Biochemist: The target is a DeoR/GlpR transcriptional regulator from Phaeodactylibacter, with this sequence: MLKEERQSMILEIITLRNKVRSIELSEELEVSEDTIRRDLRELADGGFIKKVHGGALANPKTPEAIHQQGRQPGQEAQRIAEKALGLIQEGQVLILDGGAPGIALAGVLPDTLSLTVFTNSMDIGLLLAQLPFIEAYLLGGQITGRQGLVAGIEATQALQDIHADICFLSADSLHLDFGVTSENRTISMAKQAMAKAAREAVVLCKGDHIGQVKPFRCLPTRDIPTLITEYAADTAALAPFRRAGLTIL

The starting design is a 67-residue minibinder: DARLARLAFLLLQRLDGAQLLASYPARDDDGREVVVLIFRRDGKEYELVAPNARGAPFMRVRPIDRQ

How does it sit?

Structural biologist: Its first helix lays Leu11 against target Met122, Ile143 and Val150, while its middle strands cover target Leu126. Its fourth strand pairs with the target's strand at Leu138. These structures and all effects on binding are computed, so treat them as plausible guesses rather than measurements.

Biochemist: Each mutant builds on the best design so far, the incumbent. What happens with lysine in place of Arg14 and asparagine in place of Phe58?

Structural biologist: The mutant is predicted to bind worse. Arg14 touches target Ile143 and hydrogen-bonds to the backbone of Gly145, while Phe58 nestles among target Phe118, Tyr137, Leu139, Ala158 and Ile162. Small, polar asparagine probably suits that greasy patch poorly, but the mutant cannot be placed reliably, and either edit could be responsible.

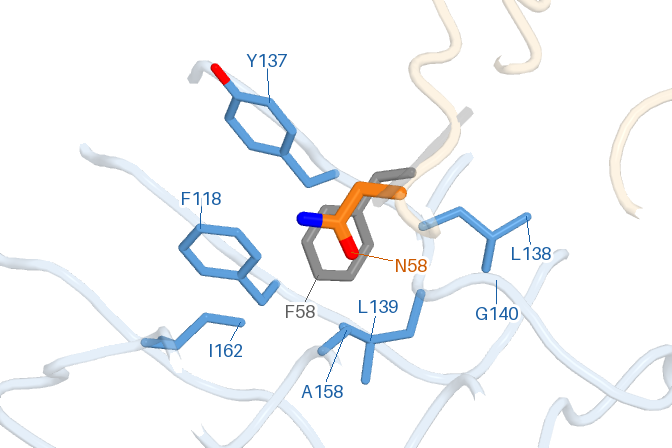
Asparagine (orange) in place of Phe58 (gray), with target residues in blue, including Phe118, Tyr137 and Leu139. Dashes in these pictures mark polar contacts in a single prediction; some don't hold up in repeat predictions, and the text doesn't count them.

Biochemist: What about lysine in place of Arg41, with glutamate in place of Asp42?

Structural biologist: That pair is disfavored by the calculation. In the incumbent, Arg41 forms a salt bridge with target Asp123, and Asp42 with target Arg71. The edits preserve both charges, so side-chain reach or shape may matter, though there is no trustworthy pose to check.

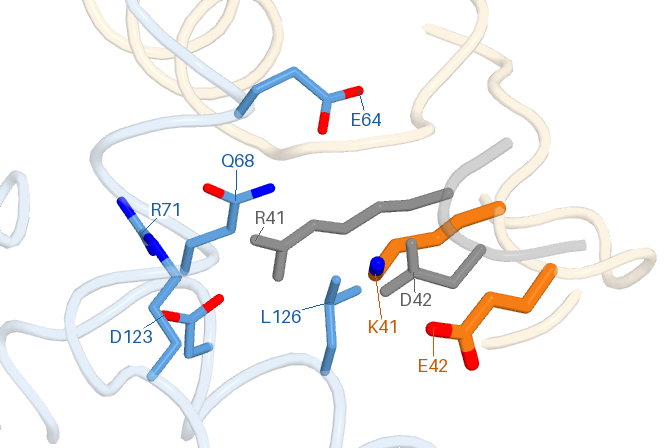
Lysine and glutamate in place of Arg41 and Asp42, with target Glu64, Arg71 and Asp123.

Biochemist: And alanine in place of Met59?

Structural biologist: The modelled interaction gets weaker. Met59 hydrogen-bonds backbone to backbone with target Leu138 and also rests against it. Alanine could keep that bond, so I suspect the missing side-chain packing, although the mutant's placement is uncertain.

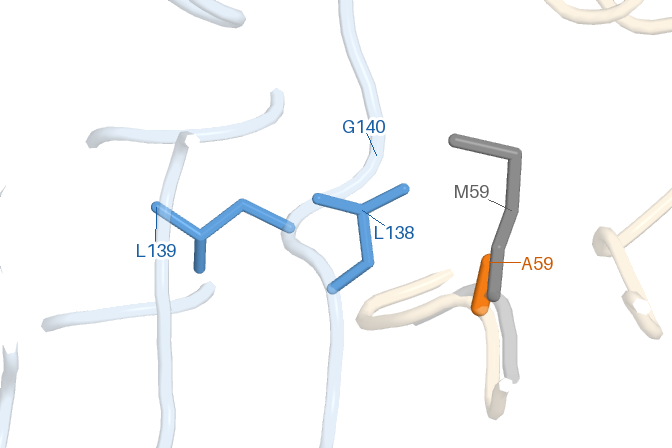
Alanine in place of Met59, with target Leu138, Leu139 and Gly140.

Biochemist: How does isoleucine in place of Val61 fare?

Structural biologist: Predicted binding is about the same. Valine lies on target Gly125, and the larger isoleucine also reaches Met122 and Ala129. However, binder Leu11 loses target Met122, and binder Gln13 loses its hydrogen bond to target Thr15. Gains and losses may cancel, and the starting design stays.

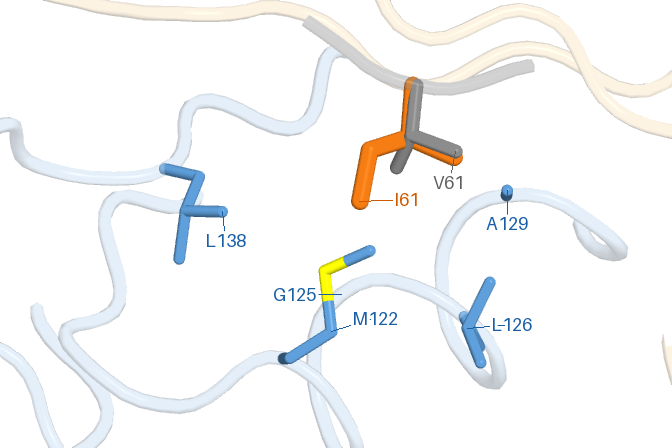
Isoleucine in place of Val61, with target Met122, Gly125 and Ala129, the old binder overlaid on the new pose.

Biochemist: Suppose we have valine in place of the binder's Leu11 and methionine in place of Phe58?

Structural biologist: Together they are predicted to impair binding. Both original residues fill hydrophobic patches, around target Val150 and Phe118 respectively. Valine is shorter and methionine lacks the ring, so being nonpolar may not suffice. No dependable pose emerges, and I can't separate their effects.

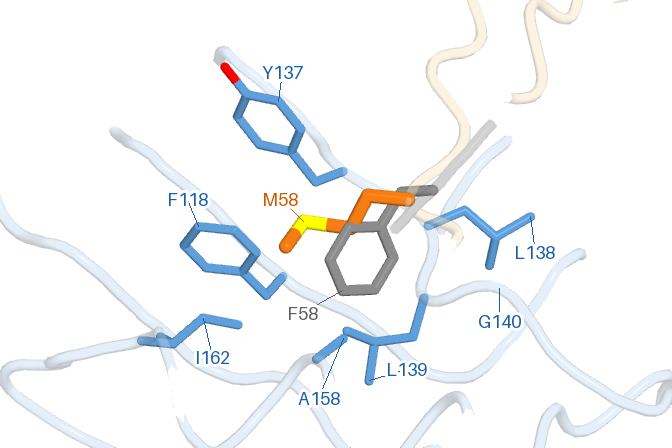
Methionine in place of Phe58, with target Phe118, Tyr137 and Ile162.

Biochemist: What does leucine in place of Tyr46 do?

Structural biologist: It is predicted to diminish binding. Tyr46, on the third strand, leans on target Leu126. Leucine may lack the reach or broad face needed there, but its own contacts are too uncertain to describe.

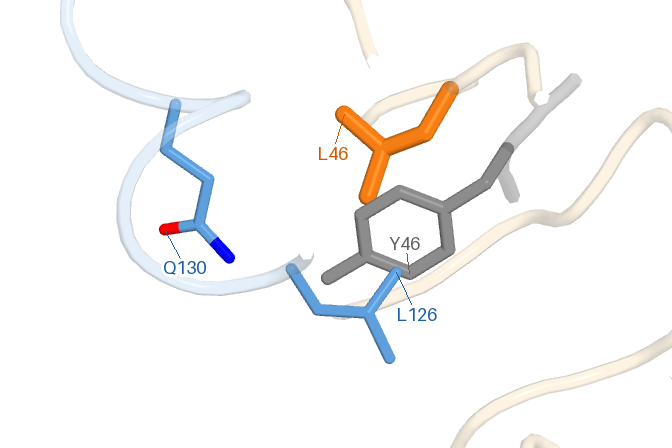
Leucine in place of Tyr46, with target Leu126 and Gln130.

Biochemist: In the first helix, what about tyrosine in place of Arg6?

Structural biologist: The calculation is essentially indifferent. Arg6 only grazes target Ser8, and tyrosine finds no consistent partner, which suggests a peripheral position. Binder Arg14 also slips off target Ile143, and the edit is not kept.

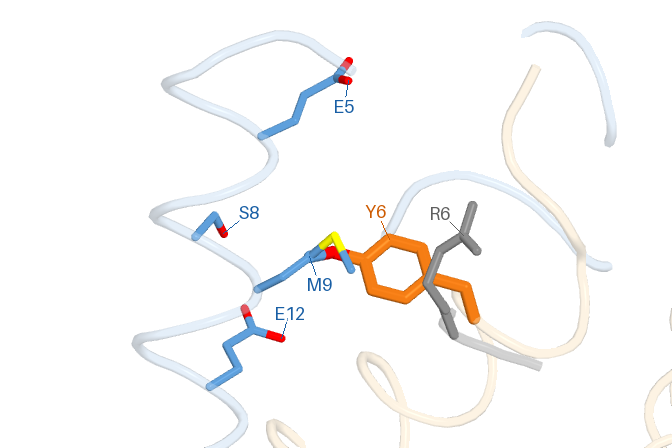
Tyrosine in place of Arg6, with target Ser8, Met9 and Glu12.

Biochemist: And asparagine in place of Gln13?

Structural biologist: The modelled interaction hardly changes. Gln13 hydrogen-bonds to target Thr15 and the backbone of Phe48, whereas the shorter asparagine merely brushes them. Those bonds apparently contribute little, perhaps because water can replace them. The starting design remains the incumbent.

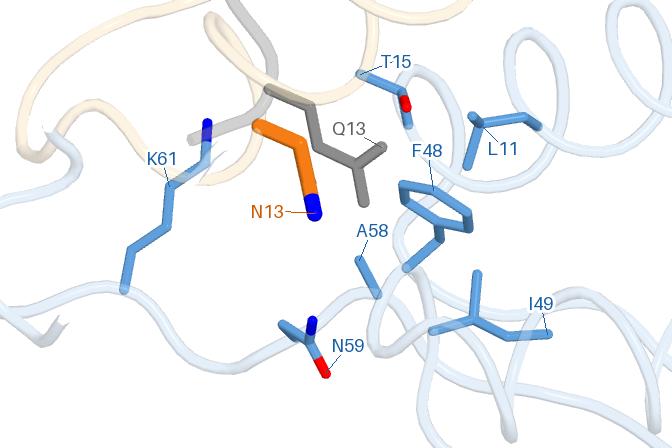
Asparagine in place of Gln13, with target Thr15, Phe48 and Asn59.

Biochemist: What comes of valine in place of Leu15 plus arginine in place of Pro63?

Structural biologist: This mutant is predicted to bind better and becomes the incumbent. Val15 keeps leucine's contact with target Met122. Where Pro63 simply rests on target Ala129, Arg63 makes a backbone hydrogen bond to it and lies against Gln130. Proline has no backbone NH and restricts the chain, so replacing it may allow that bond, though neither edit is tested alone. The binder also shifts, bringing its Lys44 to target Gln130 and its Arg60 to target Glu135, while its helix gives up contacts with target Gly140 and Gly141.

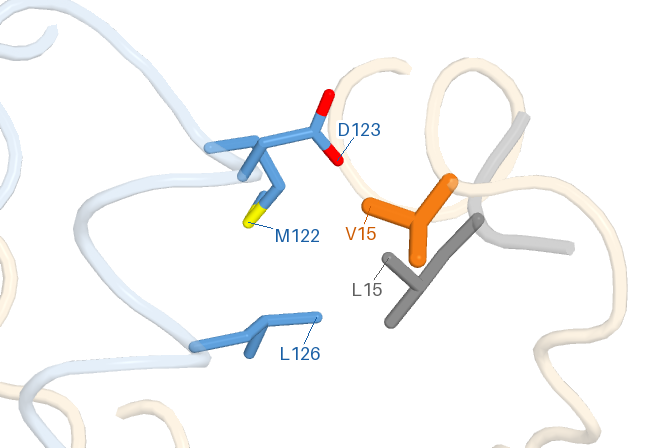
Valine in place of Leu15, with target Met122, Asp123 and Leu126.

Biochemist: On that background, what about isoleucine in place of Val61?

Structural biologist: The modelled interaction gets much stronger, and the edit is carried forward. Here Val61 already touches target Gly125, Ala129, Ala136 and Leu138, with a backbone hydrogen bond to Ala136. Isoleucine keeps the bond and trades Leu138 for target Met122 and Leu126. The pose moves again, settling binder Leu7 onto target Gly140, Ile143 and Val150. Since the same edit is neutral in the starting design, the preceding pair probably positions the strand where an extra methyl group is useful.

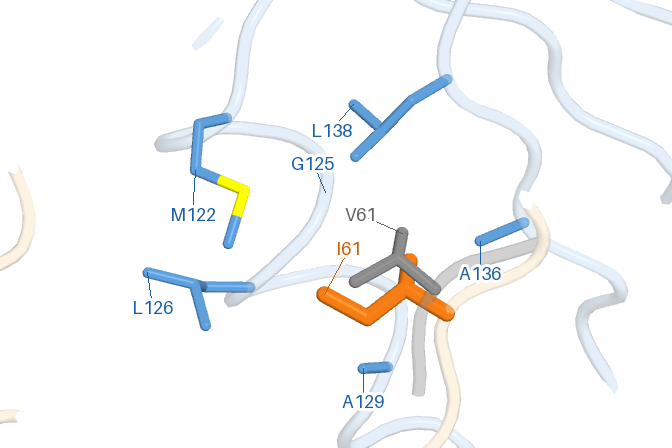
Isoleucine in place of Val61, with target Met122, Gly125, Leu126 and Ala136.

Biochemist: How about serine in place of Arg14?

Structural biologist: That is predicted to bind far worse. In this incumbent, Arg14 lies along target Ile143, hydrogen-bonds to the backbone of target Arg146, and uses its own backbone to bond with target Gln68. Serine scarcely reaches Ile143, and as the binder shifts, its Leu7 loses the packing it has just gained. The long arginine seems to hold the helix in position.

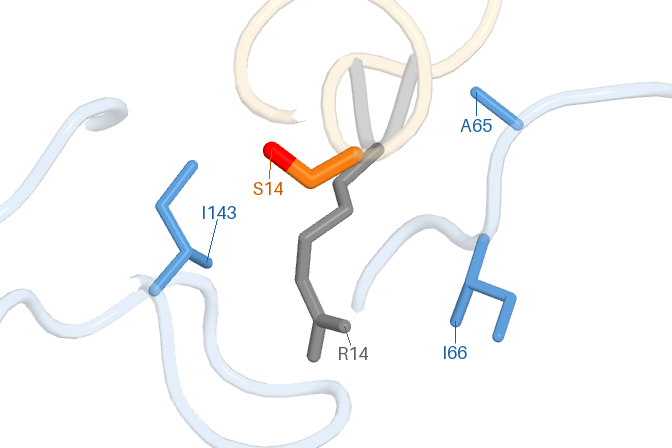
Serine in place of Arg14, with target Ala65, Ile66 and Ile143, the old binder overlaid on the new pose.

Biochemist: And histidine in place of Arg14, along with isoleucine in place of Phe39?

Structural biologist: The calculation strongly disfavors them. Histidine holds none of arginine's contacts, and Ile39 only skims target Leu126, which the phenylalanine covers. The pose changes, breaking binder Arg3's salt bridge with target Glu154 and pulling binder Leu7 off target Gly140 and Ile143. The serine mutant suggests that losing Arg14 could be enough, but Ile39 may contribute.

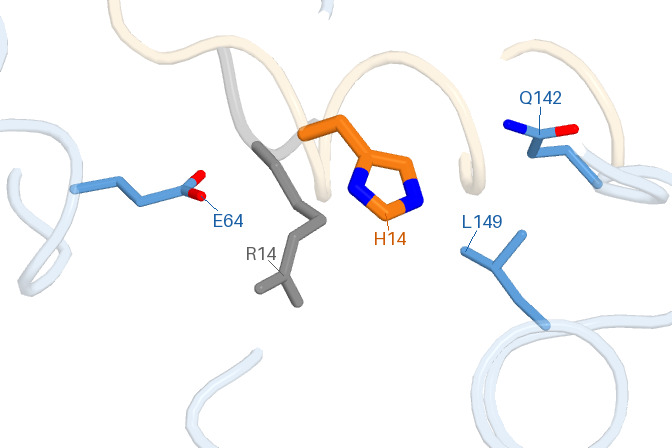
Histidine in place of Arg14, with target Glu64, Gln142 and Leu149, the old binder overlaid on the new pose.

Biochemist: What happens with arginine in place of Leu10?

Structural biologist: Predicted binding stays roughly level, so the incumbent stands. Either side chain makes only glancing contact with target Ile143, and the new charge can presumably remain in water.

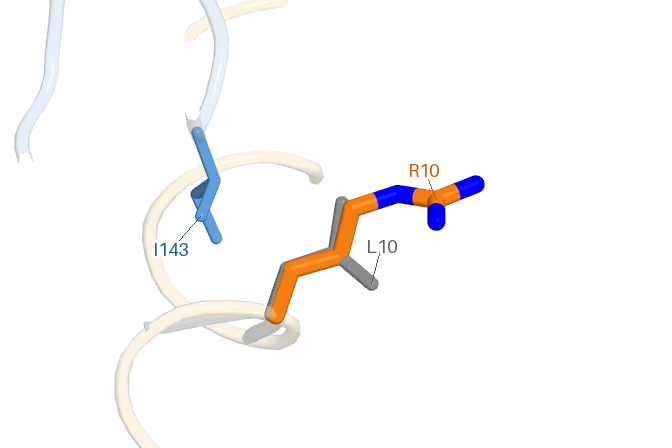
Arginine in place of Leu10, with target Ile143, the old binder overlaid on the new pose.

Biochemist: And phenylalanine in place of Arg41?

Structural biologist: It is expected to bind about as well, and is not adopted. By now Arg41 has only faint contact with target Gln68 and Leu126. The ring settles against target His67 and Leu126, but the contacts don't explain why that brings no gain.

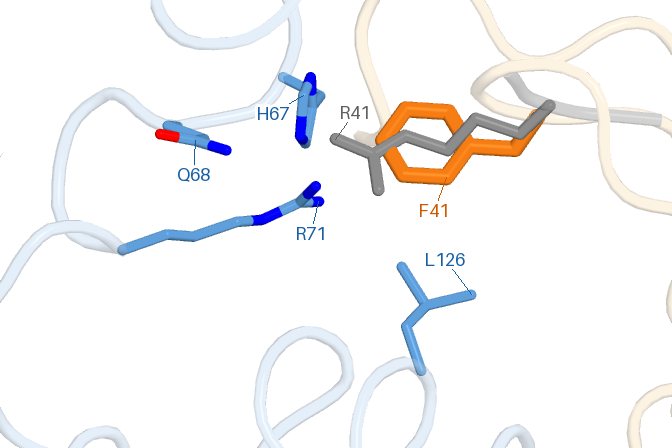
Phenylalanine in place of Arg41, with target His67, Gln68 and Leu126.

Biochemist: What about phenylalanine in place of Leu10?

Structural biologist: This edit is predicted to impair binding. Unlike the loosely engaged leucine, the ring presses against the target's Leu11, Thr15 and Ile143. Meanwhile the binder's Leu7 and Leu11 lose target Val150, and its Arg14 loses target Ile143. Flexible arginine is tolerated here, so the rigid ring may make its contacts at the expense of more useful ones.

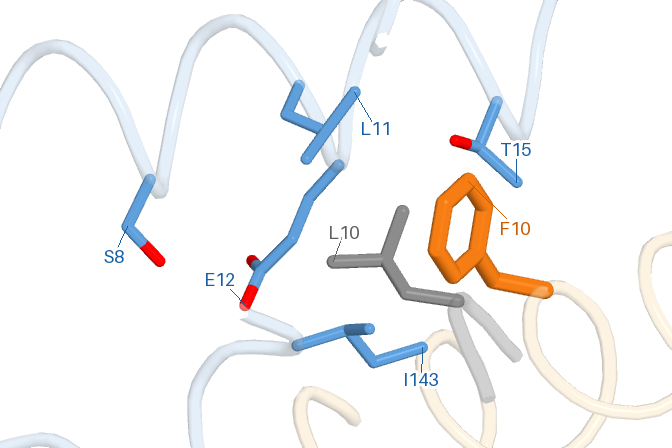
Phenylalanine in place of Leu10, with target Leu11, Thr15 and Ile143.

Biochemist: Which design comes out best overall?

Structural biologist: The one with valine in place of Leu15, isoleucine in place of Val61 and arginine in place of Pro63. It is predicted to bind far better than the start, and its interface is modelled with confidence. Its sequence is: DARLARLAFLLLQRVDGAQLLASYPARDDDGREVVVLIFRRDGKEYELVAPNARGAPFMRIRRIDRQ

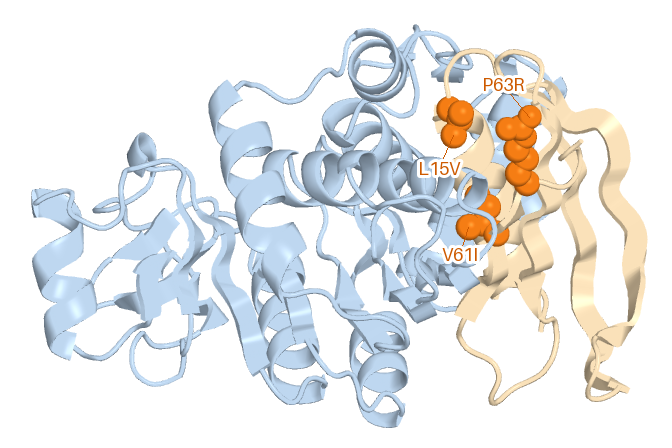
The whole final complex, with the target pale blue, the binder pale orange and the side chains that differ from the start as orange spheres.

Biochemist: So what does this target want from a binder?

Structural biologist: The predictions favor a strand that pairs with the target's backbone at Ala136 and Leu138 and carries substantial hydrophobic side chains. Binder Met59 covers target Leu138, and binder Phe58 fills the patch around target Phe118, though it is never edited alone. Binder Ile61 fits over target Gly125, but is favored only alongside Val15 and Arg63. Aromatic Tyr46, and perhaps Phe39, suit the surface at target Leu126.

On the binder's helix, the predictions favor arginine at position 14, reaching the target's backbone, with leucines at 7 and 11 against target Ile143 and Val150. They disfavor shortening Arg14, Tyr46 or Met59, and putting phenylalanine at position 10. Binder positions 6, 13 and 41 look more forgiving for the single edits tried. An added contact seems worthwhile only when the helix and strand both stay well seated.